The target is an integron-associated effector binding protein domain-containing protein from Lactiplantibacillus.

Target sequence: MSFFDTVCCYYKGNQTEYQGNSQKVGLIMTTYQIETKEQFTVVGLELTIKSQFNDFAGISREKADFWQRIEADGALAELKSGVKDDCLYAVNEAVNNKMMYYAAVLPKNDTLRADRRIDFPSGPYLVVTGSATSQDELAGQLTGAVFGEILPQLTSHRYVGGPNAIQIQADGDQFKGVALVPVVAN

Starting minibinder: DEPYKLFVAILAEFGFNPDDFKVLKITKVPIDEDTDIYEVELEDEDGNVMDVPIKRRRREEEE

Backbone model:
């Protein structure tokens, strides 16, 4: 199950349908921060998405197959051996009108072998955090919150292009996540 | 306005710059009691015209 299943629709799931219910309490709101970040670069393994961008099920399947493949063939383990901050970055980027997807890390040094370097610009970012018991659930929650709810309602800033990422870190029996989307002030 | 912001959010998920697309028409079609489809007709950088259906659950108000 890819974490993008909910992005083109108002999020919907047994648990995520409740996201509206927690907002019904009146004191609980979906939260985000705008954080200014310095430029940073991640390096990683690439997937070129072949599905059209309106084929969300196809995109989700390609991403799921990618993670399974890089885990099975050992490429993911090799990538993880070079991390600086013990985090994985799931990155989306458009390059030459193609959807690119990456499993990436902040590298310890310049010698880590990777298919691609992805530069994140300095400036404001929409930042949303979450946690879940699996990476798939975490990614789905963050993707739905960011692209299905927060970004469409955001009035102080707007998206004008650039890669986005979900930074993922294991924390005991759970995963913590930080969604990062570059934005500019309105 | 809301349909355009939804389209921009879809583009953002995949890293596309909204300025690389021209939105030609947006049509809102209710399909059931809590769901709309936004049919977005757009033109890409190469001049290709395509339709992108975006399903959106109607936003529930919270108090």
């Amino acid at each position: 199950m890819s974490f993008f299943d909910t992005v083109c629709c108002y999020y919907k799931g047994n648990q995520t349908e409740y996201q509206g219910n927690s907002q019904k309490v009146g004191l609980i709101m979906t939260t985000y921060q705008i954080e200014t970040k310095e430029q940073f670069t991640v390096v990683g393994l690439e997937l070129t998405i072949k599905s059209q961008f309106n084929d969300f099920a196809g995109i989700s399947r390609e991403k799921a197959d990618f993670w399974q493949r890089i885990e099975a063939d050992g490429a993911l383990a090799e990538l993880k051996s070079g991390v600086k901050d013990d985090c994985l970055y799931a990155v989306n980027e458009a390059v030459n009108n193609k959807m690119m997807y990456y499993a990436a890390v902040l590298p310890k040094n310049d010698t880590l072998r990777a298919d691609r370097r992805i530069d994140f610009p300095s400036g404001p970012y929409l930042v949303v955090t979450g946690s879940a018991t699996s990476q798939d659930e975490l990614a789905g929650q963050l993707t739905g919150a960011v692209f299905g709810e927060i970004l469409p309602q955001l009035t102080s800033h707007r998206y004008v292009g650039g890669p986005n990422a979900i930074q993922i870190q294991a924390d005991g029996d759970q995963f913590k996540g930080v969604a990062l989307v570059p934005v500019v002030a309105n | 306005d809301e349909p355009y912001k939804l389209f921009v959010a879809i583009l953002a998920e995949f890293g596309f710059n909204p300025d690389d697309f021209k939105v030609l028409k947006i049509t809102k079609v209710p399909i059931d009691e809590d769901t709309d489809i936004y049919e977005v007709e757009l033109e890409d950088e190469d001049g290709n015209v395509m339709d992108v259906p975006i399903k959106r659950r109607r936003r529930e108000e919270e108090e």

Every structure and effect described here comes from a prediction model, and none is measured.

The first design mutates the binder from E to P at position 13, V to T at 52 and E to D at 62, and the model expects binding to fall. In the helix, P13 keeps the glutamate's packing on target T143 and F147 but loses a backbone hydrogen bond to target N92. T52 still meets target F53, and position 62 stays free. The pose shifts, taking binder A9 off target F147 and L151, which may be the cost. The starting design remains the incumbent.

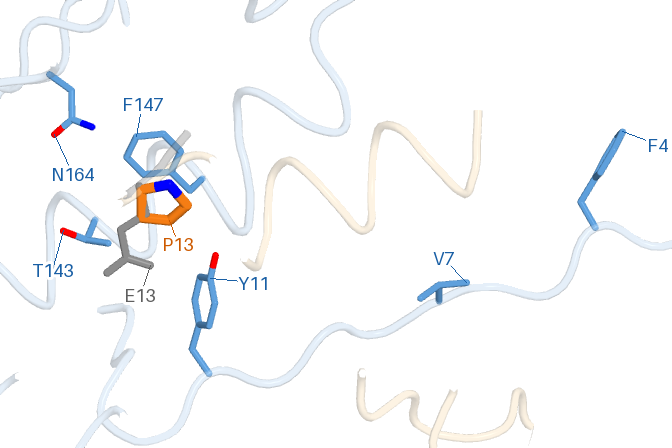
E to P at position 13 near target T143, F147 and N164, with the old side chain gray, the new one orange and target residues blue. The close-ups each come from a single predicted structure, whose polar contacts are dashed; the text follows the consensus of the predictions, so the two can differ.

With E to K at position 13 and R to K at 56, predicted affinity is about level. K13 still lies on target T143 and F147 despite the reversed charge, so an acid seems unnecessary here. K56, in the third strand, gives up the arginine's hydrogen bond to the backbone of target G148. The incumbent stays.

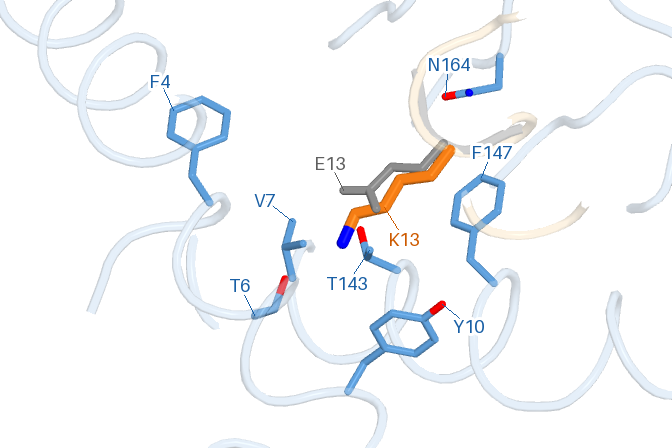
E to K at position 13, beside target T143, F147 and N164.

Carrying F to L at position 16 and P to K at 53, the binder is predicted to outbind the incumbent. In the loop after the helix, L16 covers the same target patch as the phenylalanine: F53, A94, N97 and M99. Binder F21 and L42 now reach target F53 too, perhaps because leucine leaves more room. K53 only grazes the target, though replacing proline frees a backbone NH in the strand. Either could be responsible, and both are carried forward.

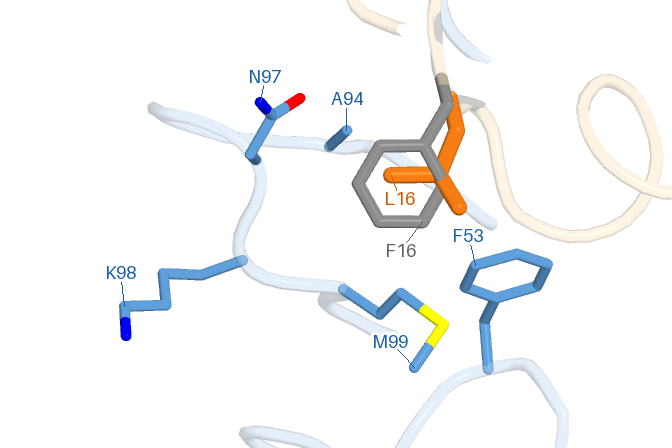
F to L at position 16, among target F53, A94, N97 and M99.

Under E to K at position 13, K to Q at 55 and E to M at 63, predicted binding is preserved. Lysine again keeps target T143 and F147 while losing the bond to target N92. The other two positions contribute little contact before or after. The pose moves, but the incumbent is unchanged.

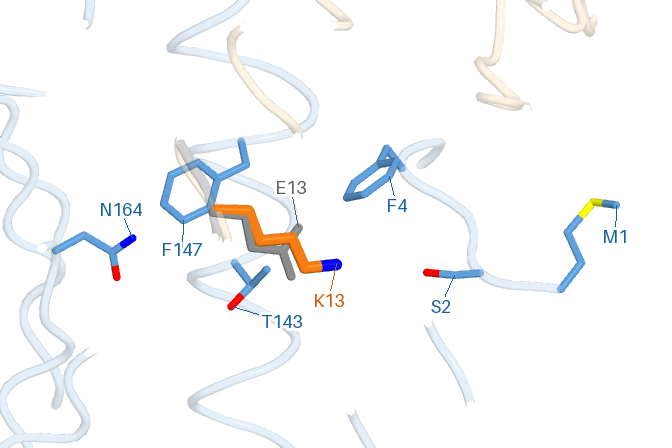
E to K at position 13, with target F4, T143, F147 and N164.

What F to L at position 14, R to Y at 59 and E to N at 61 do to modelled binding is reduce it. At the end of the helix, L14 keeps target I59 and M99 but trades target F56 for F53, and may fill this hydrophobic site less well than a ring. In the tail, Y59 loses the arginine's salt bridge with target E149, while position 61 stays unengaged. None is kept.

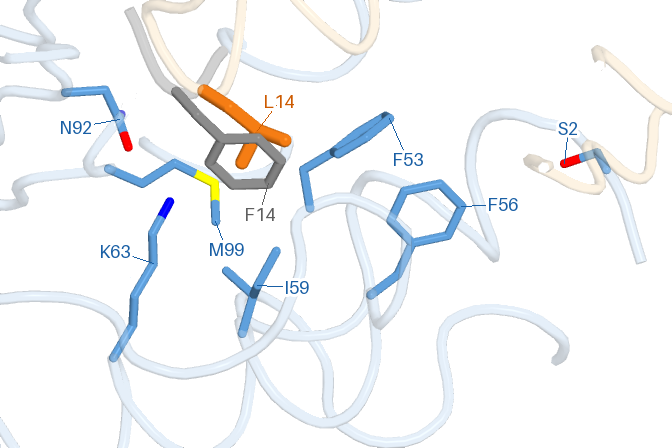
F to L at position 14, near target F53, F56, I59 and M99.

For A to G at position 12 and D to E at 34, the model expects a steep fall in binding and cannot place the binder reliably. A12 rests on target F147 and Y159, whereas D34 has no lasting contact. Glycine removes a methyl group and loosens a helix, which may matter in this sequence, but without a pose the cause stays open. The incumbent stands.

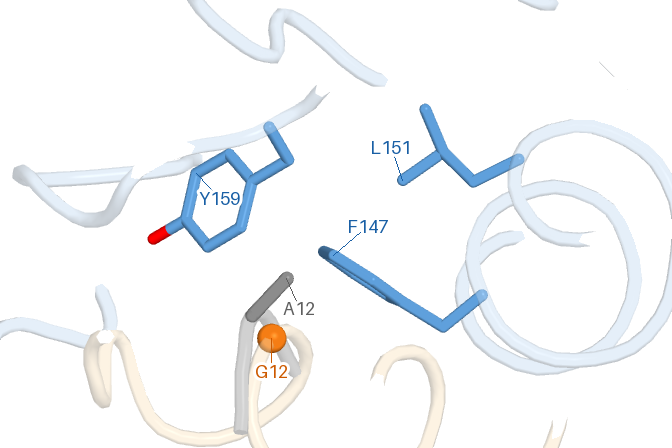
A to G at position 12, beside target F147, L151 and Y159.

The variant with L to Q at position 11, I to H at 54 and E to Y at 63 gives a large predicted loss of affinity, again without a dependable pose. In the incumbent, L11 leans on target F53, I54 brushes target Y10 and E63 is free. The first two mutations make hydrophobic positions more polar, which could disturb the interface or the binder's own fold. All are dropped.

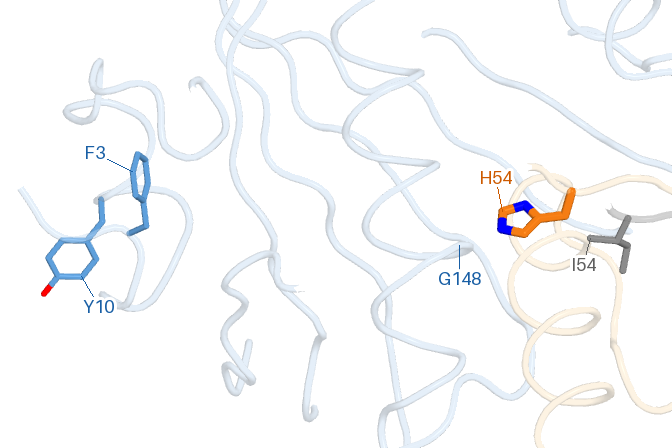
I to H at position 54, near target F3, Y10 and G148.

With A to L at position 9, I to Y at 10 and E to I at 13, the binder is expected to fall far short of the incumbent. L9 retains target L151 and P152 but loses F147. Y10 leaves target F56 for V7 and F53, while I13 keeps the glutamate's partners. The pose shifts and binder G15 loses its backbone bond to target Y159. Perhaps the helix cannot seat this much added bulk at once, and the set is discarded.

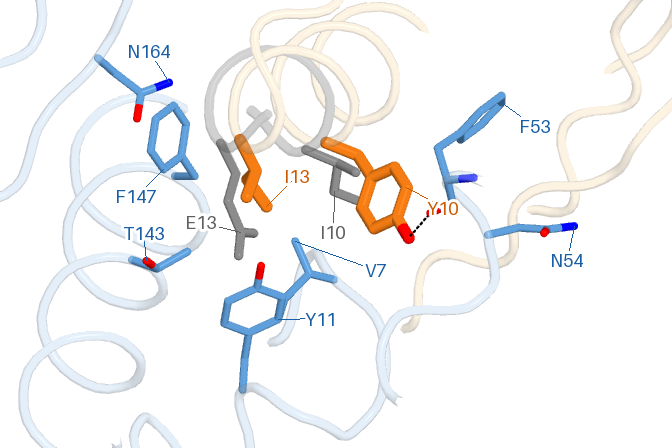
E to I at position 13 and I to Y at 10, with target V7, F53, T143 and F147.

Predicted binding under A to M at position 9, E to P at 13 and I to L at 54 is impaired. M9 leaves target F147, L151 and P152 for Y10, and P13 loses target T143 and the bond to N92. L54 gains packing on target Y10 and F56, but in the shifted pose binder L6 and F7 lose their contacts. The exchange appears unfavorable overall, and the incumbent holds.

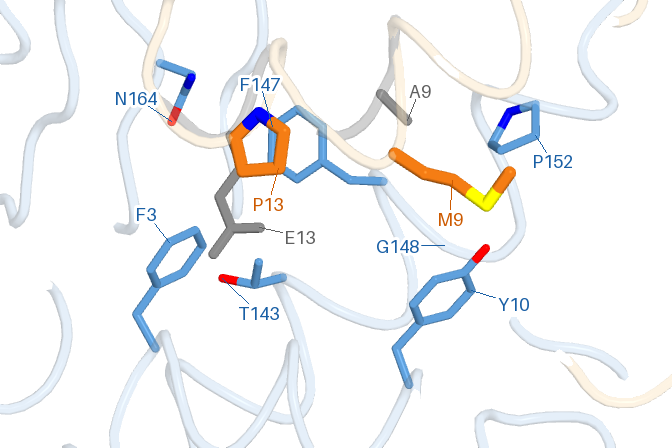
E to P at position 13 and A to M at 9, with target Y10, F147, P152 and N164.

The combination of R to Y at position 57, R to K at 59 and E to D at 60 does essentially nothing to modelled binding. Position 57 remains marginal and 60 unengaged. K59 keeps its charge but barely reaches target E149, suggesting that the arginine's salt bridge is dispensable. Nothing is carried forward.

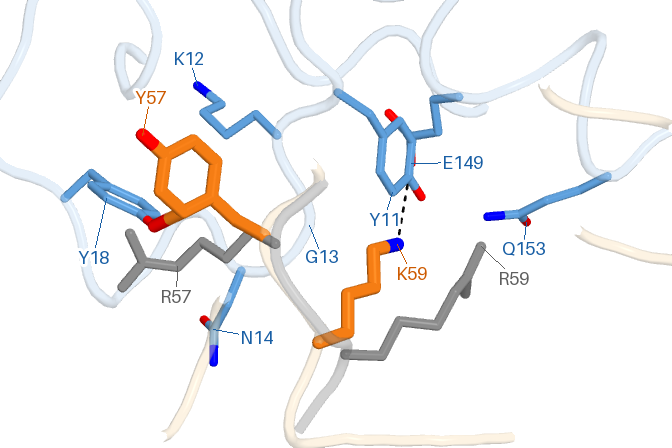
R to Y at position 57 and R to K at 59, near target K12, Y18 and E149.

For N to L at position 17 and F to T at 21, the model expects binding to drop sharply and finds no convincing pose. N17 hydrogen-bonds to the backbone of target V160, which a leucine side chain cannot do. F21 lies against target F53, which a small polar threonine would struggle to cover. Either loss in this loop could explain the result, and the incumbent stays.

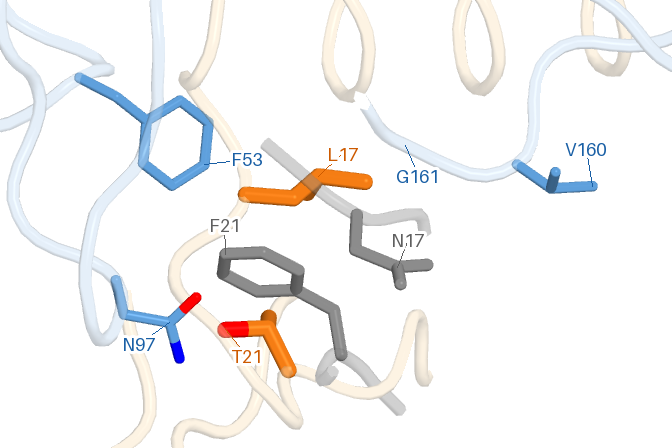
N to L at position 17 and F to T at 21, laid onto the earlier pose beside target F53, N97, V160 and G161.

The variant with E to K at positions 60 and 62 and E to L at 63 has about the same predicted affinity. None of these tail residues holds the target before or after, which probably explains why so large a change in charge passes unnoticed. The incumbent is retained.

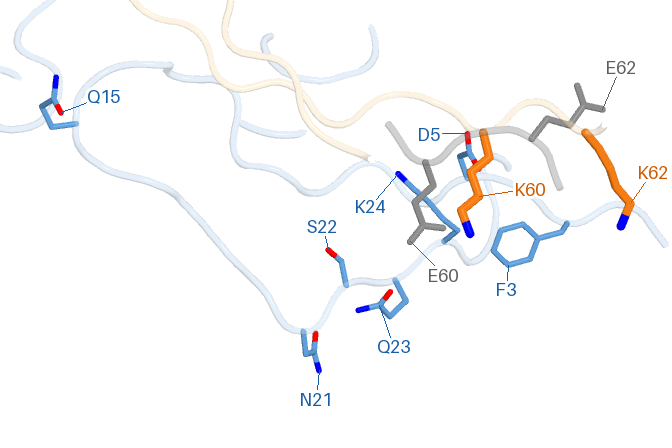
E to K at positions 60 and 62, with target D5, Q23 and K24.

With A to D at position 9, K to R at 53 and E to Q at 63, the binder is predicted to bind far less well, and no reliable pose emerges. A9 sits against target F147, L151 and P152, a nonpolar surface with little to offer a carboxylate. That makes aspartate the likeliest cause, since K53 and E63 hardly engage the target. These mutations are dropped.

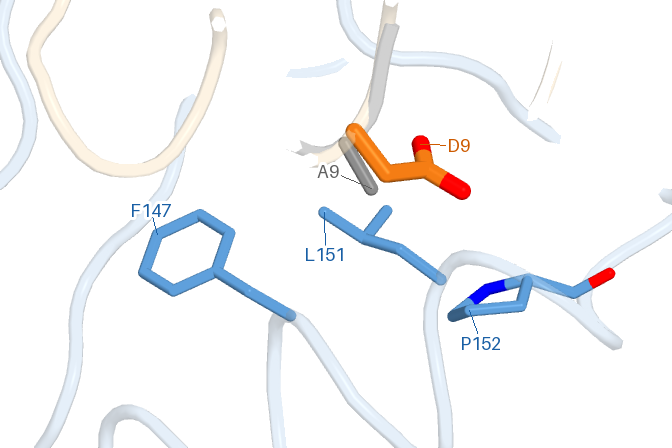
A to D at position 9, facing target F147, L151 and P152.

Under A to M at position 9, I to A at 10 and A to G at 12, predicted binding is improved. The pose changes, with M9 spanning target Y10 and P152 while A10 and G12 only skim the surface. Binder Y4 gains packing on target R158 and a hydrogen bond to the backbone of target Y159. M9 and G12 each appeared in a losing design, so context evidently matters; the smaller neighbors may let the helix settle around the methionine. This becomes the incumbent.

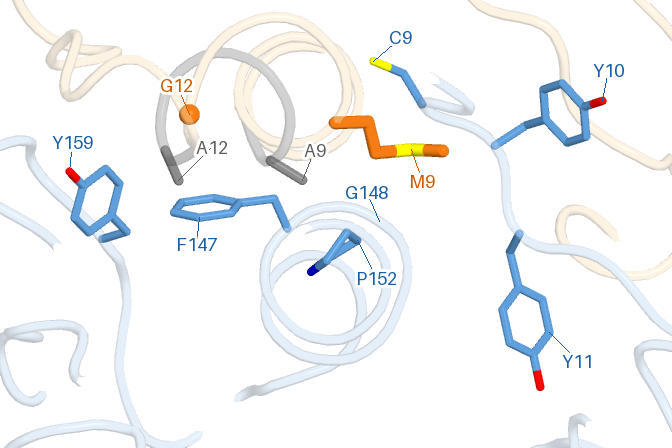
A to M at position 9 and A to G at 12 near target Y10, F147, P152 and Y159, with the old binder laid onto the new pose.

What V to I at position 8, E to P at 13 and K to Q at 53 do to modelled binding is improve it. I8 keeps target F147 and L151 and trades P152 for Y159. P13 gives up the backbone bonds to target N92 and N164 but packs on T143 as well as F147. The striking change is at Q53, which pairs backbone to backbone with target N14 and T16 and hydrogen-bonds to target Q15. In this new pose the binder's third strand runs along a target strand, and binder M9 engages target Y18. That pairing plausibly drives the gain, though no mutation is tested alone. All three join the incumbent.

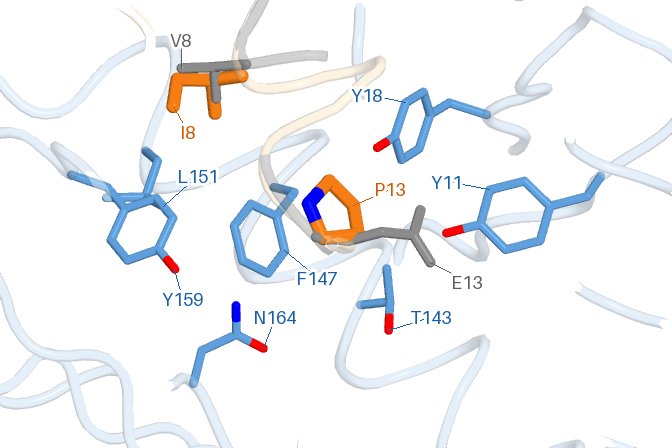
E to P at position 13 and V to I at 8, with target T143, F147, L151 and Y159.

For F to V at position 21, K to F at 55 and R to N at 57, the model expects a large fall in binding. V21 loses target F53 and N97. K55 has been forming a salt bridge with target E17 and pairing with the backbone of target T16 and Y18; F55 does neither and moves to target C9. Position 57 stays peripheral. Both the loop and the strand seem to lose their hold, and the incumbent stands.

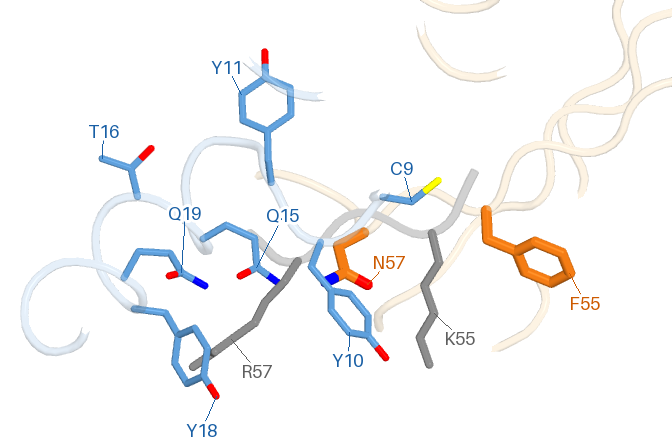
K to F at position 55 and R to N at 57, with target C9, Q15, T16 and Y18.

The variant with M to I at position 50 and I to L at 54 also shows a large predicted loss of affinity. I50 keeps target F53 and N54 but loses Q52. L54 leaves target Y18 for F4, and binder M9 loses Y18 as the pose shifts. Both swaps look conservative, but the paired strand may depend on exact side-chain shape. Neither is kept.

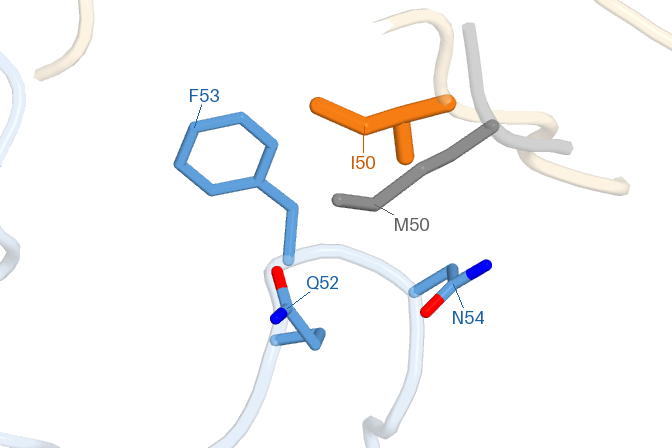
M to I at position 50, against target Q52, F53 and N54.

With I to A at position 8, P to R at 13 and L to F at 16, the binder is expected to trail the incumbent badly. A8 loses target F147, L151 and Y159 altogether. R13 keeps the proline's partners and adds target F56, while F16 loses target F53. New backbone bonds form in the shifted pose, but apparently do not make up for the lost packing or for binder M9 leaving target Y18. The incumbent remains.

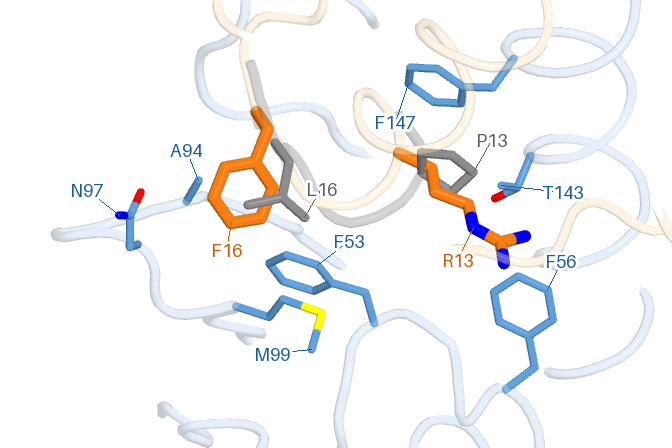
L to F at position 16 and P to R at 13, with target F53, M99, T143 and F147.

The best design overall therefore carries I8, M9, A10, G12, P13, L16 and Q53. It is predicted to bind far better than the start, with a confidently modelled interface.

Final sequence: DEPYKLFIMALGPFGLNPDDFKVLKITKVPIDEDTDIYEVELEDEDGNVMDVQIKRRRREEEE

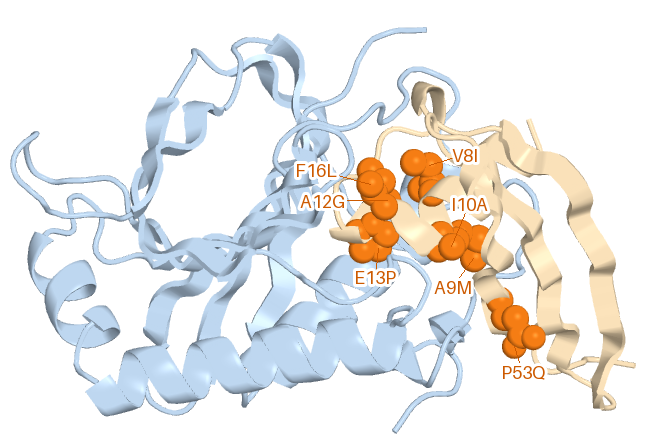
The final complex, with the target pale blue, the binder pale orange and side chains that differ from the start as orange spheres.

The predictions favor a binder that covers two hydrophobic patches and pairs with a target strand. Target F147, L151, P152 and Y159 suit nonpolar side chains at binder positions 8 and 9, here isoleucine and methionine with small residues at 10 and 12. Position 13 accepts several chemistries against target T143 and F147, with proline favored only in the final combination. The patch around target F53, F56 and M99 takes binder L11, F14, L16, F21 and M50, and binder Y4 and N17 add hydrogen bonds to the backbone of target Y159 and V160. Along target N14 to Y18, the favored strand has Q53 for hydrogen bonding, I54 for packing and K55 opposite target E17.

Because mutations came in groups, the cautions are inferences: avoid an acid at 9, several bulky additions to the helix at once, small side chains at 8 or 21, polar ones at 11, and changes to the strand at 54 or 55 once it is paired. The tail from 60 to 63 appears to matter little.